# Designing a nanobody against a pyrin domain-containing protein

The target is a pyrin domain-containing protein from Carangaria, possibly just one domain of it.

Target sequence: MQVSHLLLETLEELVDDDFRTFKWYLATDVLDGCRPIPKSRLDKASRTETVTKMIASYCHEPAVKVTVEILKSMNFNDDAEKLKNRYAENT

Starting nanobody, numbered sequentially along the chain: QVQLQESGGGLVQAGGSLRLSCAASGSILRILATGWYRQAPGKLRELVAAIDYYGDTRYADSVKGRFTISRDNAKNTVYLQMNSLKAEDTAVYYCNALIRTGYLGSSYWGQGTQVTVSS

Here is the predicted structure of the unmutated complex.
């Protein structure tokens, strides 16, 4: 399964309010040395558009790691572990 | 090693106020975001308020106008001022922070502090 599909499935499990919170976290400087995604570009971004922006900014493995840590900060620990494990199985 | 310590919880009458503190210690390059979450018995943990490195905030609708999150970067401490407390605010309040100690921000949780609002 492609990394973009894993990330999209992960974001599709979030209800809209949680997806907005995810994007709020994503706009922080989670990964050193990459350009942060501007909040104005995320505010109206769909789940699909958000995944595209993450891969463009971080590439595949860092995008997964950033997503895992944000989910942990949102107390979605089961979702974080699921994504981490599914990524490890496909690499 | 990064640690988060909450303080300021307790018992308060409805309509009263409390201020929670979350102090971060350890080898910290940058605190990217700090949030307060709460969990009432039988319920899921939910976001109450969060603040990022640049001062941008988020609030749950149920606390807007009553709670204020703020930070003191010199002390690596985030505060939650809780005013006009209601019985439904009774919960364990947890501090979470997304912290860079190297190249990738990692999530850290405190142990929680009890807030009990009596009628």
């Amino acid at each position: 399964m492609q990394v973009s599909h894993l990330l999209l499935e992960t974001l599709e499990e979030l209800v809209d309010d949680d997806f907005r919170t995810f994007k709020w976290y994503l706009a922080t400087d989670v990964l050193d040395g990459c350009r942060p995604i501007p909040k104005s570009r995320l505010d109206k971004a769909s789940r699909t558009e958000t995944v595209t922006k993450m891969i463009a900014s971080y590439c595949h493995e860092p995008a997964v790691k950033v997503t895992v840590e944000i989910l942990k900060s949102m107390n979605f620990n089961d979702d974080a572990e699921k994504l981490k494990n599914r990524y490890a199985e496909n690499t | 090693q990064v640690q988060l310590q909450e303080s300021g919880g307790g018992l308060v009458q409805a309509g009263g106020s409390l201020r929670l503190s979350c102090a971060a210690s350890g080898s910290i390059l940058r605190i990217l975001a700090t949030g307060w979450y709460r969990q009432a018995p039988g319920k899921l943990r939910e976001l109450v308020a969060a603040i990022d490195y640049y001062g941008d905030t988020r609030y749950a609708d149920s606390v807007k106008g009553r709670f204020t999150i703020s930070r003191d970067n010199a002390k690596n401490t985030v505060y939650l001022q809780m005013n006009s407390l209601k019985a439904e605010d009774t919960a364990v309040y947890y501090c979470n922070a997304l912290i860079r100690t190297g190249y990738l921000g990692s999530s850290y949780w405190g142990q929680g502090t009890q807030v009990t609002v009596s009628s």

All structures here, and all verdicts on whether binding rises, falls or holds, come from computation rather than measurement.

## CDR2 and the end of CDR3

Are Arg58Ile and Ser106Thr together predicted to strengthen or weaken the complex? The binder's Arg58, in CDR2, forms a salt bridge with target Asp17 and a hydrogen bond with Thr21, and lies against Trp24 and the like-charged Arg20. Ser106, in CDR3, only grazes target Glu69.

Result: They strengthen it in the model, and this mutant becomes the reference, the design to beat. Ile58 keeps only the Trp24 contact, while Thr106 rests against Glu69. Binder Tyr54 gains a hydrogen bond to target Asp29 as Arg30 and Leu32 lose hold of it. Relief of charge repulsion or closer packing could explain the gain, but neither substitution is tested alone.

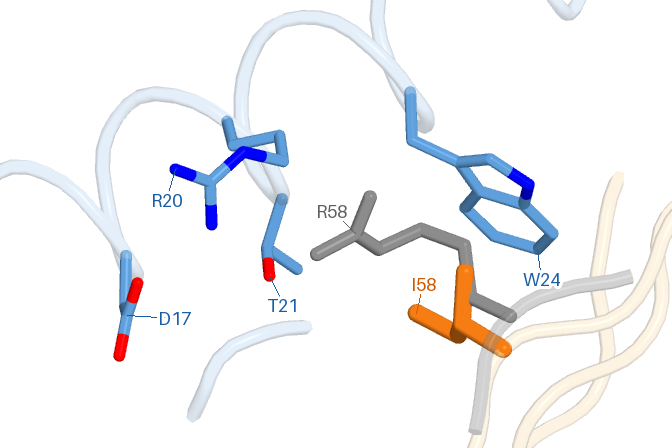
Arg58Ile near target Asp17, Arg20, Thr21 and Trp24, with the old side chain gray, the new one orange and target residues blue. In every panel, a dashed line is a polar contact in that particular model; only those that persist from model to model count as bonds in the text.

Is Ser107Ala expected to increase affinity? Ser107, in CDR3, sits against target Lys72 and Ser73, hydrogen-bonding to Ser73 and, through its own backbone, to Glu69.

Result: No; a large decrease is expected. Ala107 preserves the packing and the backbone bond, but the hydrogen bonds to Ser73 disappear, including one from binder Asn96. Removing the hydroxyl probably disrupts a small polar network.

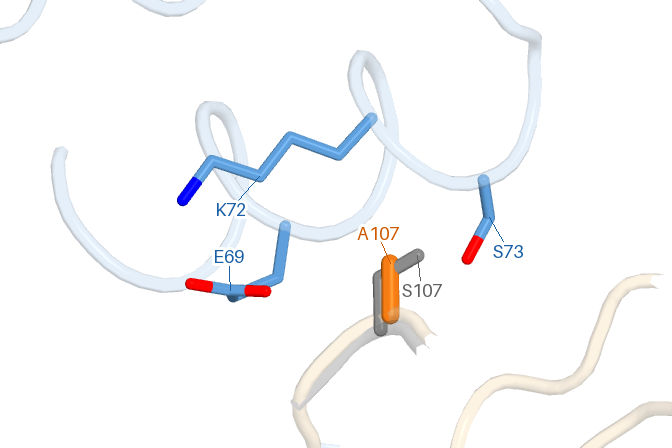
Ser107Ala beside target Glu69, Lys72 and Ser73.

Which way does predicted affinity move when Ile99Val accompanies Ser107Ala? Ile99, in CDR3, has no lasting contact with the target, while Ser107 bonds to target Ser73 and Glu69.

Result: Downward, though less steeply than with Ser107Ala alone. Val99 also stays clear of the target, and the same bonds to Ser73 are lost. The contacts do not explain the milder drop.

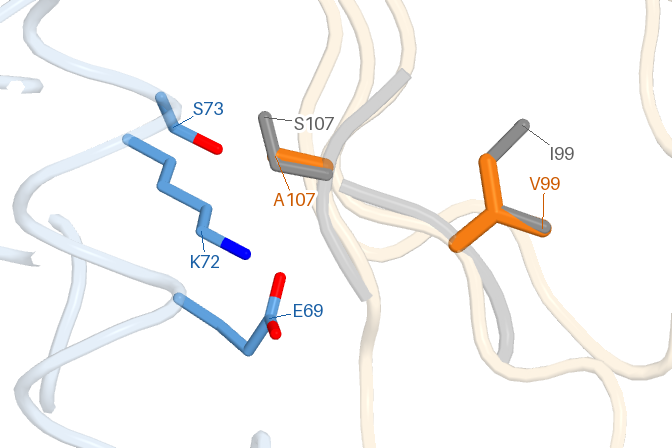
The Ser107Ala and Ile99Val mutant, with target Glu69, Lys72 and Ser73.

Does pairing Asp52Asn with Ser107Ala strengthen or weaken the modelled complex? Asp52, in CDR2, touches target Trp24 and forms a salt bridge with Lys39. Ser107 again starts with its bonds to target Ser73.

Result: It strengthens the predicted complex, and both substitutions enter the reference. Asn52 keeps Trp24 but gives up the salt bridge, and Ala107 loses the Ser73 bonds as before. Binder Leu98 now meets target Glu69, and Arg30 and Leu32 return to Asp29. Since Ser107Ala alone is unfavorable, the comparison points to Asp52Asn. A neutral amide may be easier than a charge to bury beside a tryptophan ring.

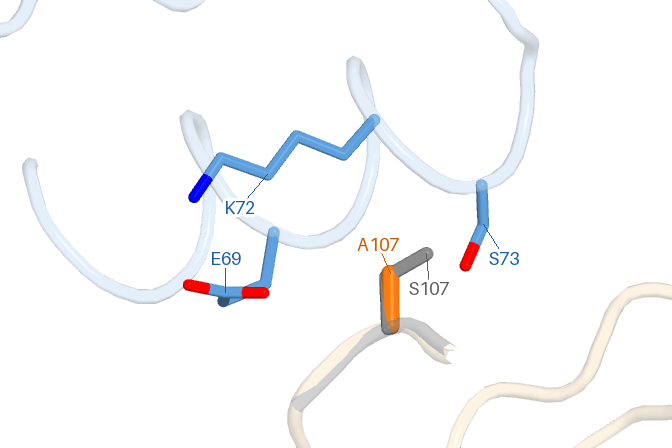
Ser107Ala in the double mutant, next to target Glu69, Lys72 and Ser73.

## Around target residues 24 to 32

Is Gly105Tyr expected to raise affinity? Gly105, in CDR3, makes a backbone-to-backbone hydrogen bond with target Val30.

Result: No; a large decrease is expected. Tyr105 leans against Val30, but the backbone bond is gone. Binder Tyr103 also loses its backbone bond to target Asp32, and Leu104 leaves Val66. Glycine probably lets this stretch approach the target more closely than a side chain allows.

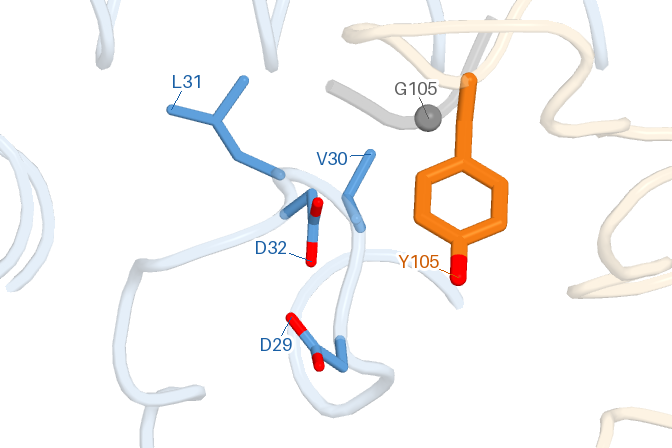
Gly105Tyr beside target Asp29, Val30, Leu31 and Asp32.

Where does computed affinity go with Tyr54Phe and Gly105Asp? Tyr54, in CDR2, now just brushes target Ala27, Thr28 and Asp29, while Gly105 bonds to the backbone of target Val30.

Result: Sharply downward. The mutant has no reliable modelled placement, so its contacts cannot be read. Aspartate could crowd position 105 and bring negative charge to an acidic region, but the effect of Tyr54Phe cannot be separated out.

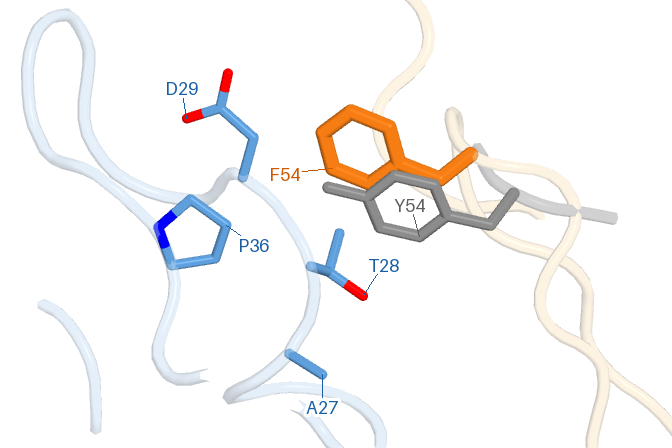
Tyr54Phe with target Ala27, Thr28, Asp29 and Pro36.

Are Ala33Pro and Asn96Met predicted to strengthen or weaken the complex? Ala33, in CDR1, nestles against target Trp24 and Tyr25. Asn96, at the base of CDR3, touches target Ser73.

Result: They weaken it greatly in the prediction, which finds no trustworthy binding arrangement. Proline removes a backbone hydrogen-bond donor and could distort the strand, while methionine puts a longer, nonpolar chain at a polar site. Either or both could be responsible.

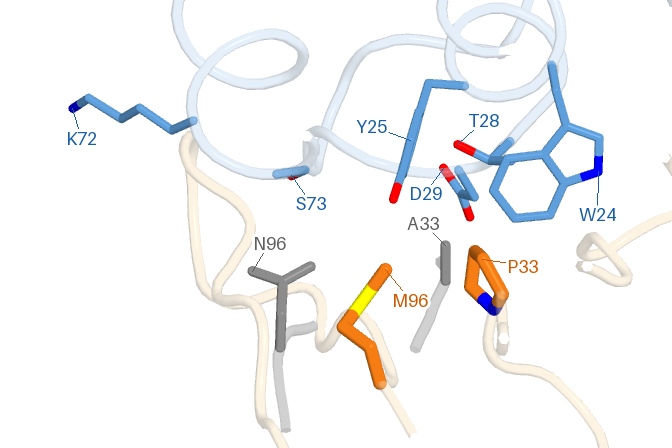
Ala33Pro and Asn96Met with target Trp24, Tyr25, Thr28, Asp29, Lys72 and Ser73.

## Along the flanks of CDR2 and CDR3

Are Thr57Ser and Tyr103Asp expected to increase affinity? Thr57, in CDR2, skims target Trp24. Tyr103, in CDR3, lies against target Leu31 and shares a backbone hydrogen bond with Asp32.

Result: No; essentially no change is expected, and the reference stands. Ser57 remains marginal. Asp103 loses Leu31 and sits near the like-charged Asp32, yet keeps the backbone bond. Binder Leu98 and Leu104 pick up contacts with target Val30 and Glu69, respectively. The backbone at 103 may matter more than the ring.

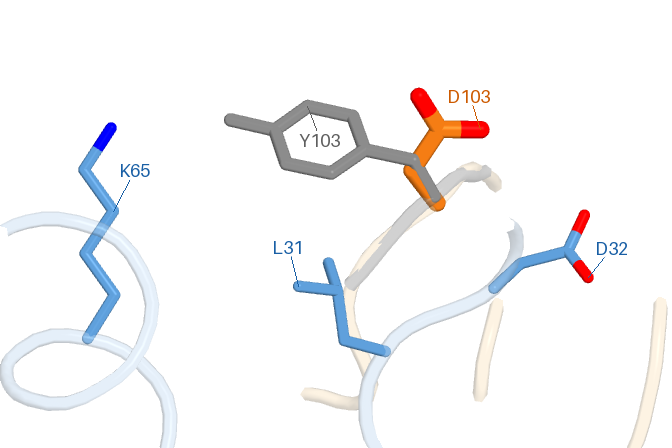
Tyr103Asp near target Leu31, Asp32 and Lys65.

Which way does Thr57Ile move the predicted affinity? The binder's Thr57 has only a glancing contact with target Trp24.

Result: Nowhere; it stays about level, and the substitution is not kept. Ile57 makes equally little contact. With serine, threonine and isoleucine giving similar outcomes, this side chain probably contributes little to the interface.

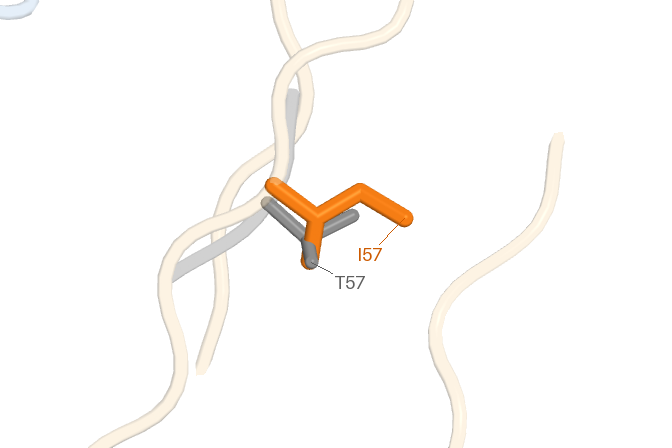
Thr57Ile, with no target residue near enough to be drawn.

Do Ile58Phe and Leu98Ala strengthen or weaken the modelled complex? Ile58 rests on target Trp24, and Leu98, in CDR3, on target Glu69.

Result: They weaken it severely, leaving the predicted position of the binder uncertain. Phenylalanine may be too bulky beside Trp24, and alanine may leave a gap under CDR3. The pair does not reveal which matters more.

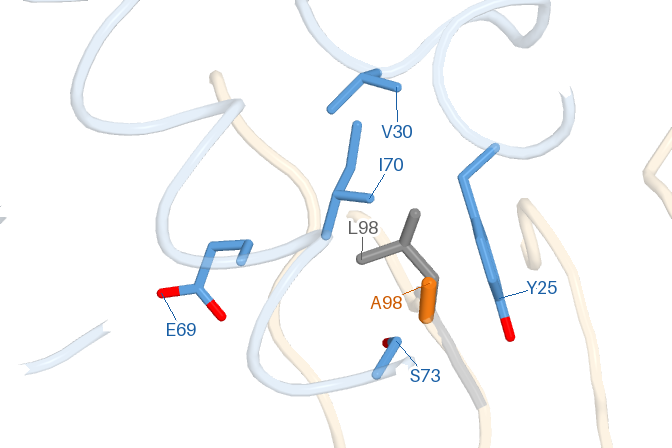
Leu98Ala, laid onto the earlier design's pose, with target Tyr25, Val30, Glu69, Ile70 and Ser73.

Are Tyr54Leu and Gly105Phe expected to improve affinity? Tyr54 lightly touches target Ala27, Thr28 and Asp29, and Gly105 holds the backbone of target Val30.

Result: No; a large decrease is expected. Leu54 makes no lasting contact. Phe105 reaches target Val30, Glu69 and Ile70 but forfeits the backbone bond, and binder Asp56 loses its salt bridge to target Lys39. The resemblance to Gly105Tyr suggests that added packing cannot replace the close backbone fit, although Tyr54Leu may contribute.

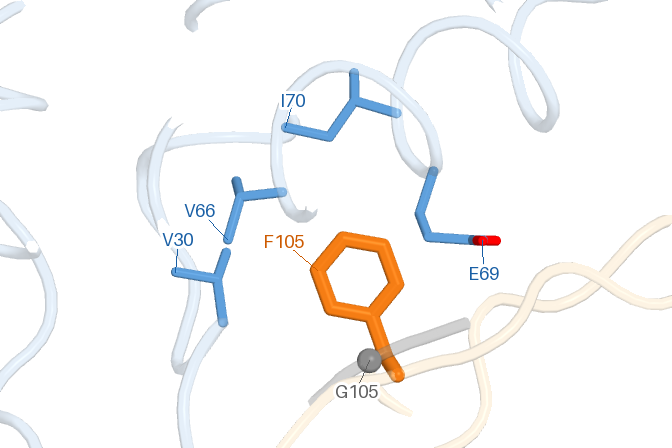
Gly105Phe among target Val30, Val66, Glu69 and Ile70.

## The tip of CDR2

In which direction do Tyr54Ala and Asp56Asn shift computed affinity? Tyr54 sits at the fringe of target residues 27 to 29, and Asp56 forms a salt bridge with target Lys39.

Result: Neither; it holds roughly steady, and the reference is unchanged. Ala54 has no stable contact, and Asn56 only grazes Trp24 and Lys39. Binder Tyr53 now touches target Thr28. Both the ring and the salt bridge seem dispensable, perhaps because exposed groups are nearly as well served by water.

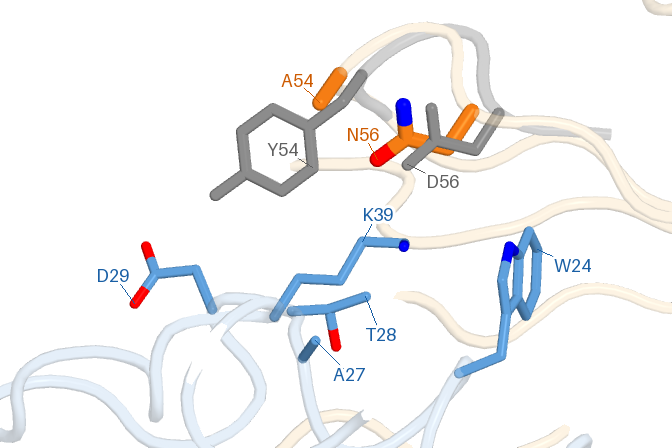
Asp56Asn and Tyr54Ala with target Trp24, Ala27, Thr28, Asp29 and Lys39.

Is Asp56Ile predicted to strengthen or weaken the complex? The binder's Asp56 again starts paired with the positive charge of target Lys39.

Result: It does neither in the model, and is not carried forward. Ile56 lies against Lys39, and its backbone hydrogen-bonds to target Trp24. These contacts may offset the lost salt bridge, or, as the asparagine mutant suggests, there may be little to offset.

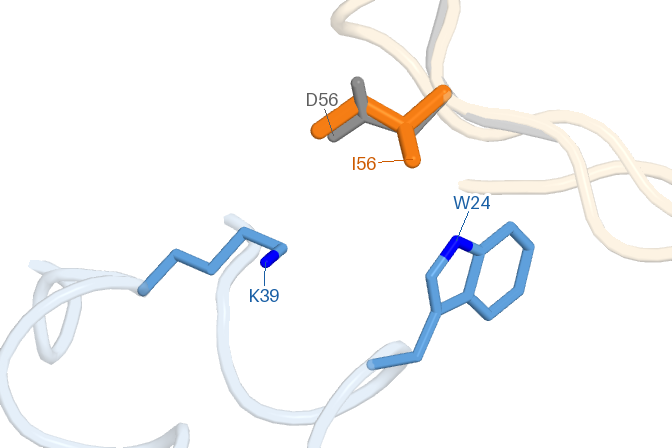
Asp56Ile beside target Trp24 and Lys39.

Is Tyr53Ser expected to increase affinity? In the reference, the binder's Tyr53 makes no consistent contact with the target.

Result: Yes, an increase is expected, and this mutant becomes the reference. Ser53 has no consistent contact either. Binder Asn96 trades packing against target Ser73 for a hydrogen bond to its backbone, and Asp56 loses its salt bridge. Those shifts also occur in the two preceding mutants, so they do not explain the gain. An indirect effect on the shape of CDR2 is possible.

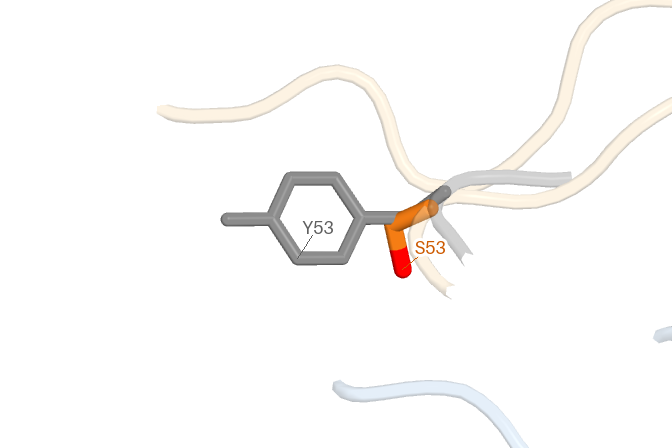
Tyr53Ser, with no target residue close enough to be shown.

## CDR3 beside target Val30

Which way does predicted affinity move with Tyr103Phe and Gly105Asn? Tyr103 touches target Leu31 and bonds to the backbone of Asp32, while Gly105 bonds to the backbone of Val30.

Result: Steeply downward. Phe103 keeps Leu31, and Asn105 touches and hydrogen-bonds to Val30, but both backbone-to-backbone bonds vanish. So does the salt bridge from binder Arg100 to target Asp32. Because the mutant carrying Asp103 holds level, position 105 is the likelier cause, though this pair does not prove it.

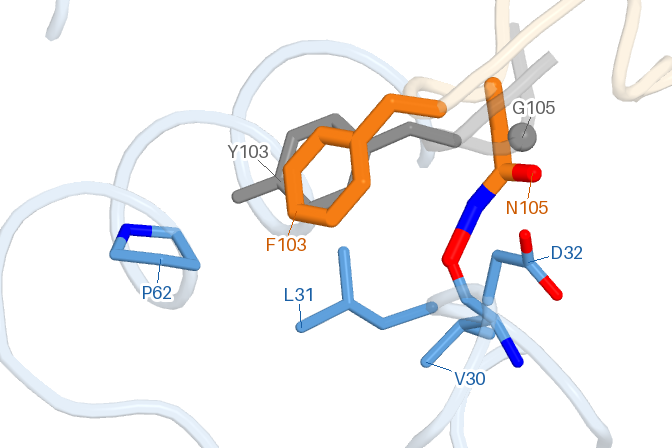
Tyr103Phe and Gly105Asn with target Val30, Leu31, Asp32 and Pro62.

Does Gly105Leu alone strengthen or weaken the modelled complex? The binder's Gly105 has no side chain and meets target Val30 backbone to backbone.

Result: It greatly weakens the predicted complex. Leu105 touches target Val30 and Glu69 but loses the backbone bond, while binder Leu104 and Thr106 part from target Val66 and Glu69, respectively. Aromatic, acidic, amide and aliphatic replacements all appear in much poorer mutants, which suggests a need for glycine's small size or flexibility.

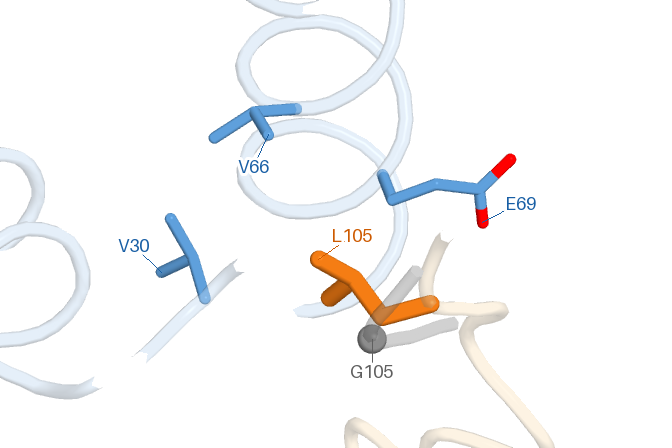
Gly105Leu beside target Val30, Val66 and Glu69.

## The whole interface

The best design carries Asp52Asn, Tyr53Ser, Arg58Ile, Ser106Thr and Ser107Ala. It is predicted to bind far better than the starting nanobody, with a confidently modelled interface.

Final sequence: QVQLQESGGGLVQAGGSLRLSCAASGSILRILATGWYRQAPGKLRELVAAINSYGDTIYADSVKGRFTISRDNAKNTVYLQMNSLKAEDTAVYYCNALIRTGYLGTAYWGQGTQVTVSS

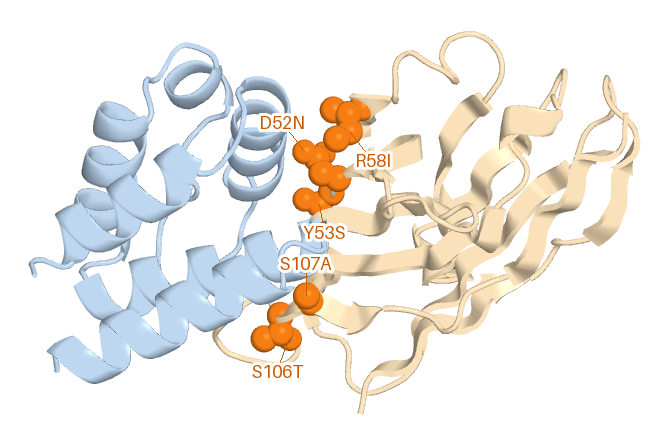
The final complex, with the target pale blue, the binder pale orange and the side chains that differ from the start as orange spheres.

The predictions favor a CDR3 that lies close along the target's loop, with backbone bonds from binder Gly105 to target Val30 and from binder position 103 to target Asp32. Nearby, binder Arg100 pairs with target Asp29 and Asp32, Leu104 covers Lys65 and Val66, and Leu98 and Thr106 meet Glu69.

Around target Trp24, they favor uncharged side chains of modest size: Ala33, Ala50, Asn52 and Ile58 on the binder. Serine is preferred to tyrosine at binder position 53, while 54, 56 and 57 appear tolerant, and a salt bridge to target Lys39 seems unnecessary.

The binder's framework residues Tyr37, Arg45 and Trp109 together contact target Tyr25 and residues 72 to 75, although their importance is untested. Binder Asn96 supplies a hydrogen bond to target Ser73.

Above all, the predictions argue against replacing the binder's Gly105. They also disfavor Ala33Pro with Asn96Met, and Ile58Phe with Leu98Ala. Alanine at 107 comes out ahead only alongside Asn52, so a small polar side chain there may still be worth having.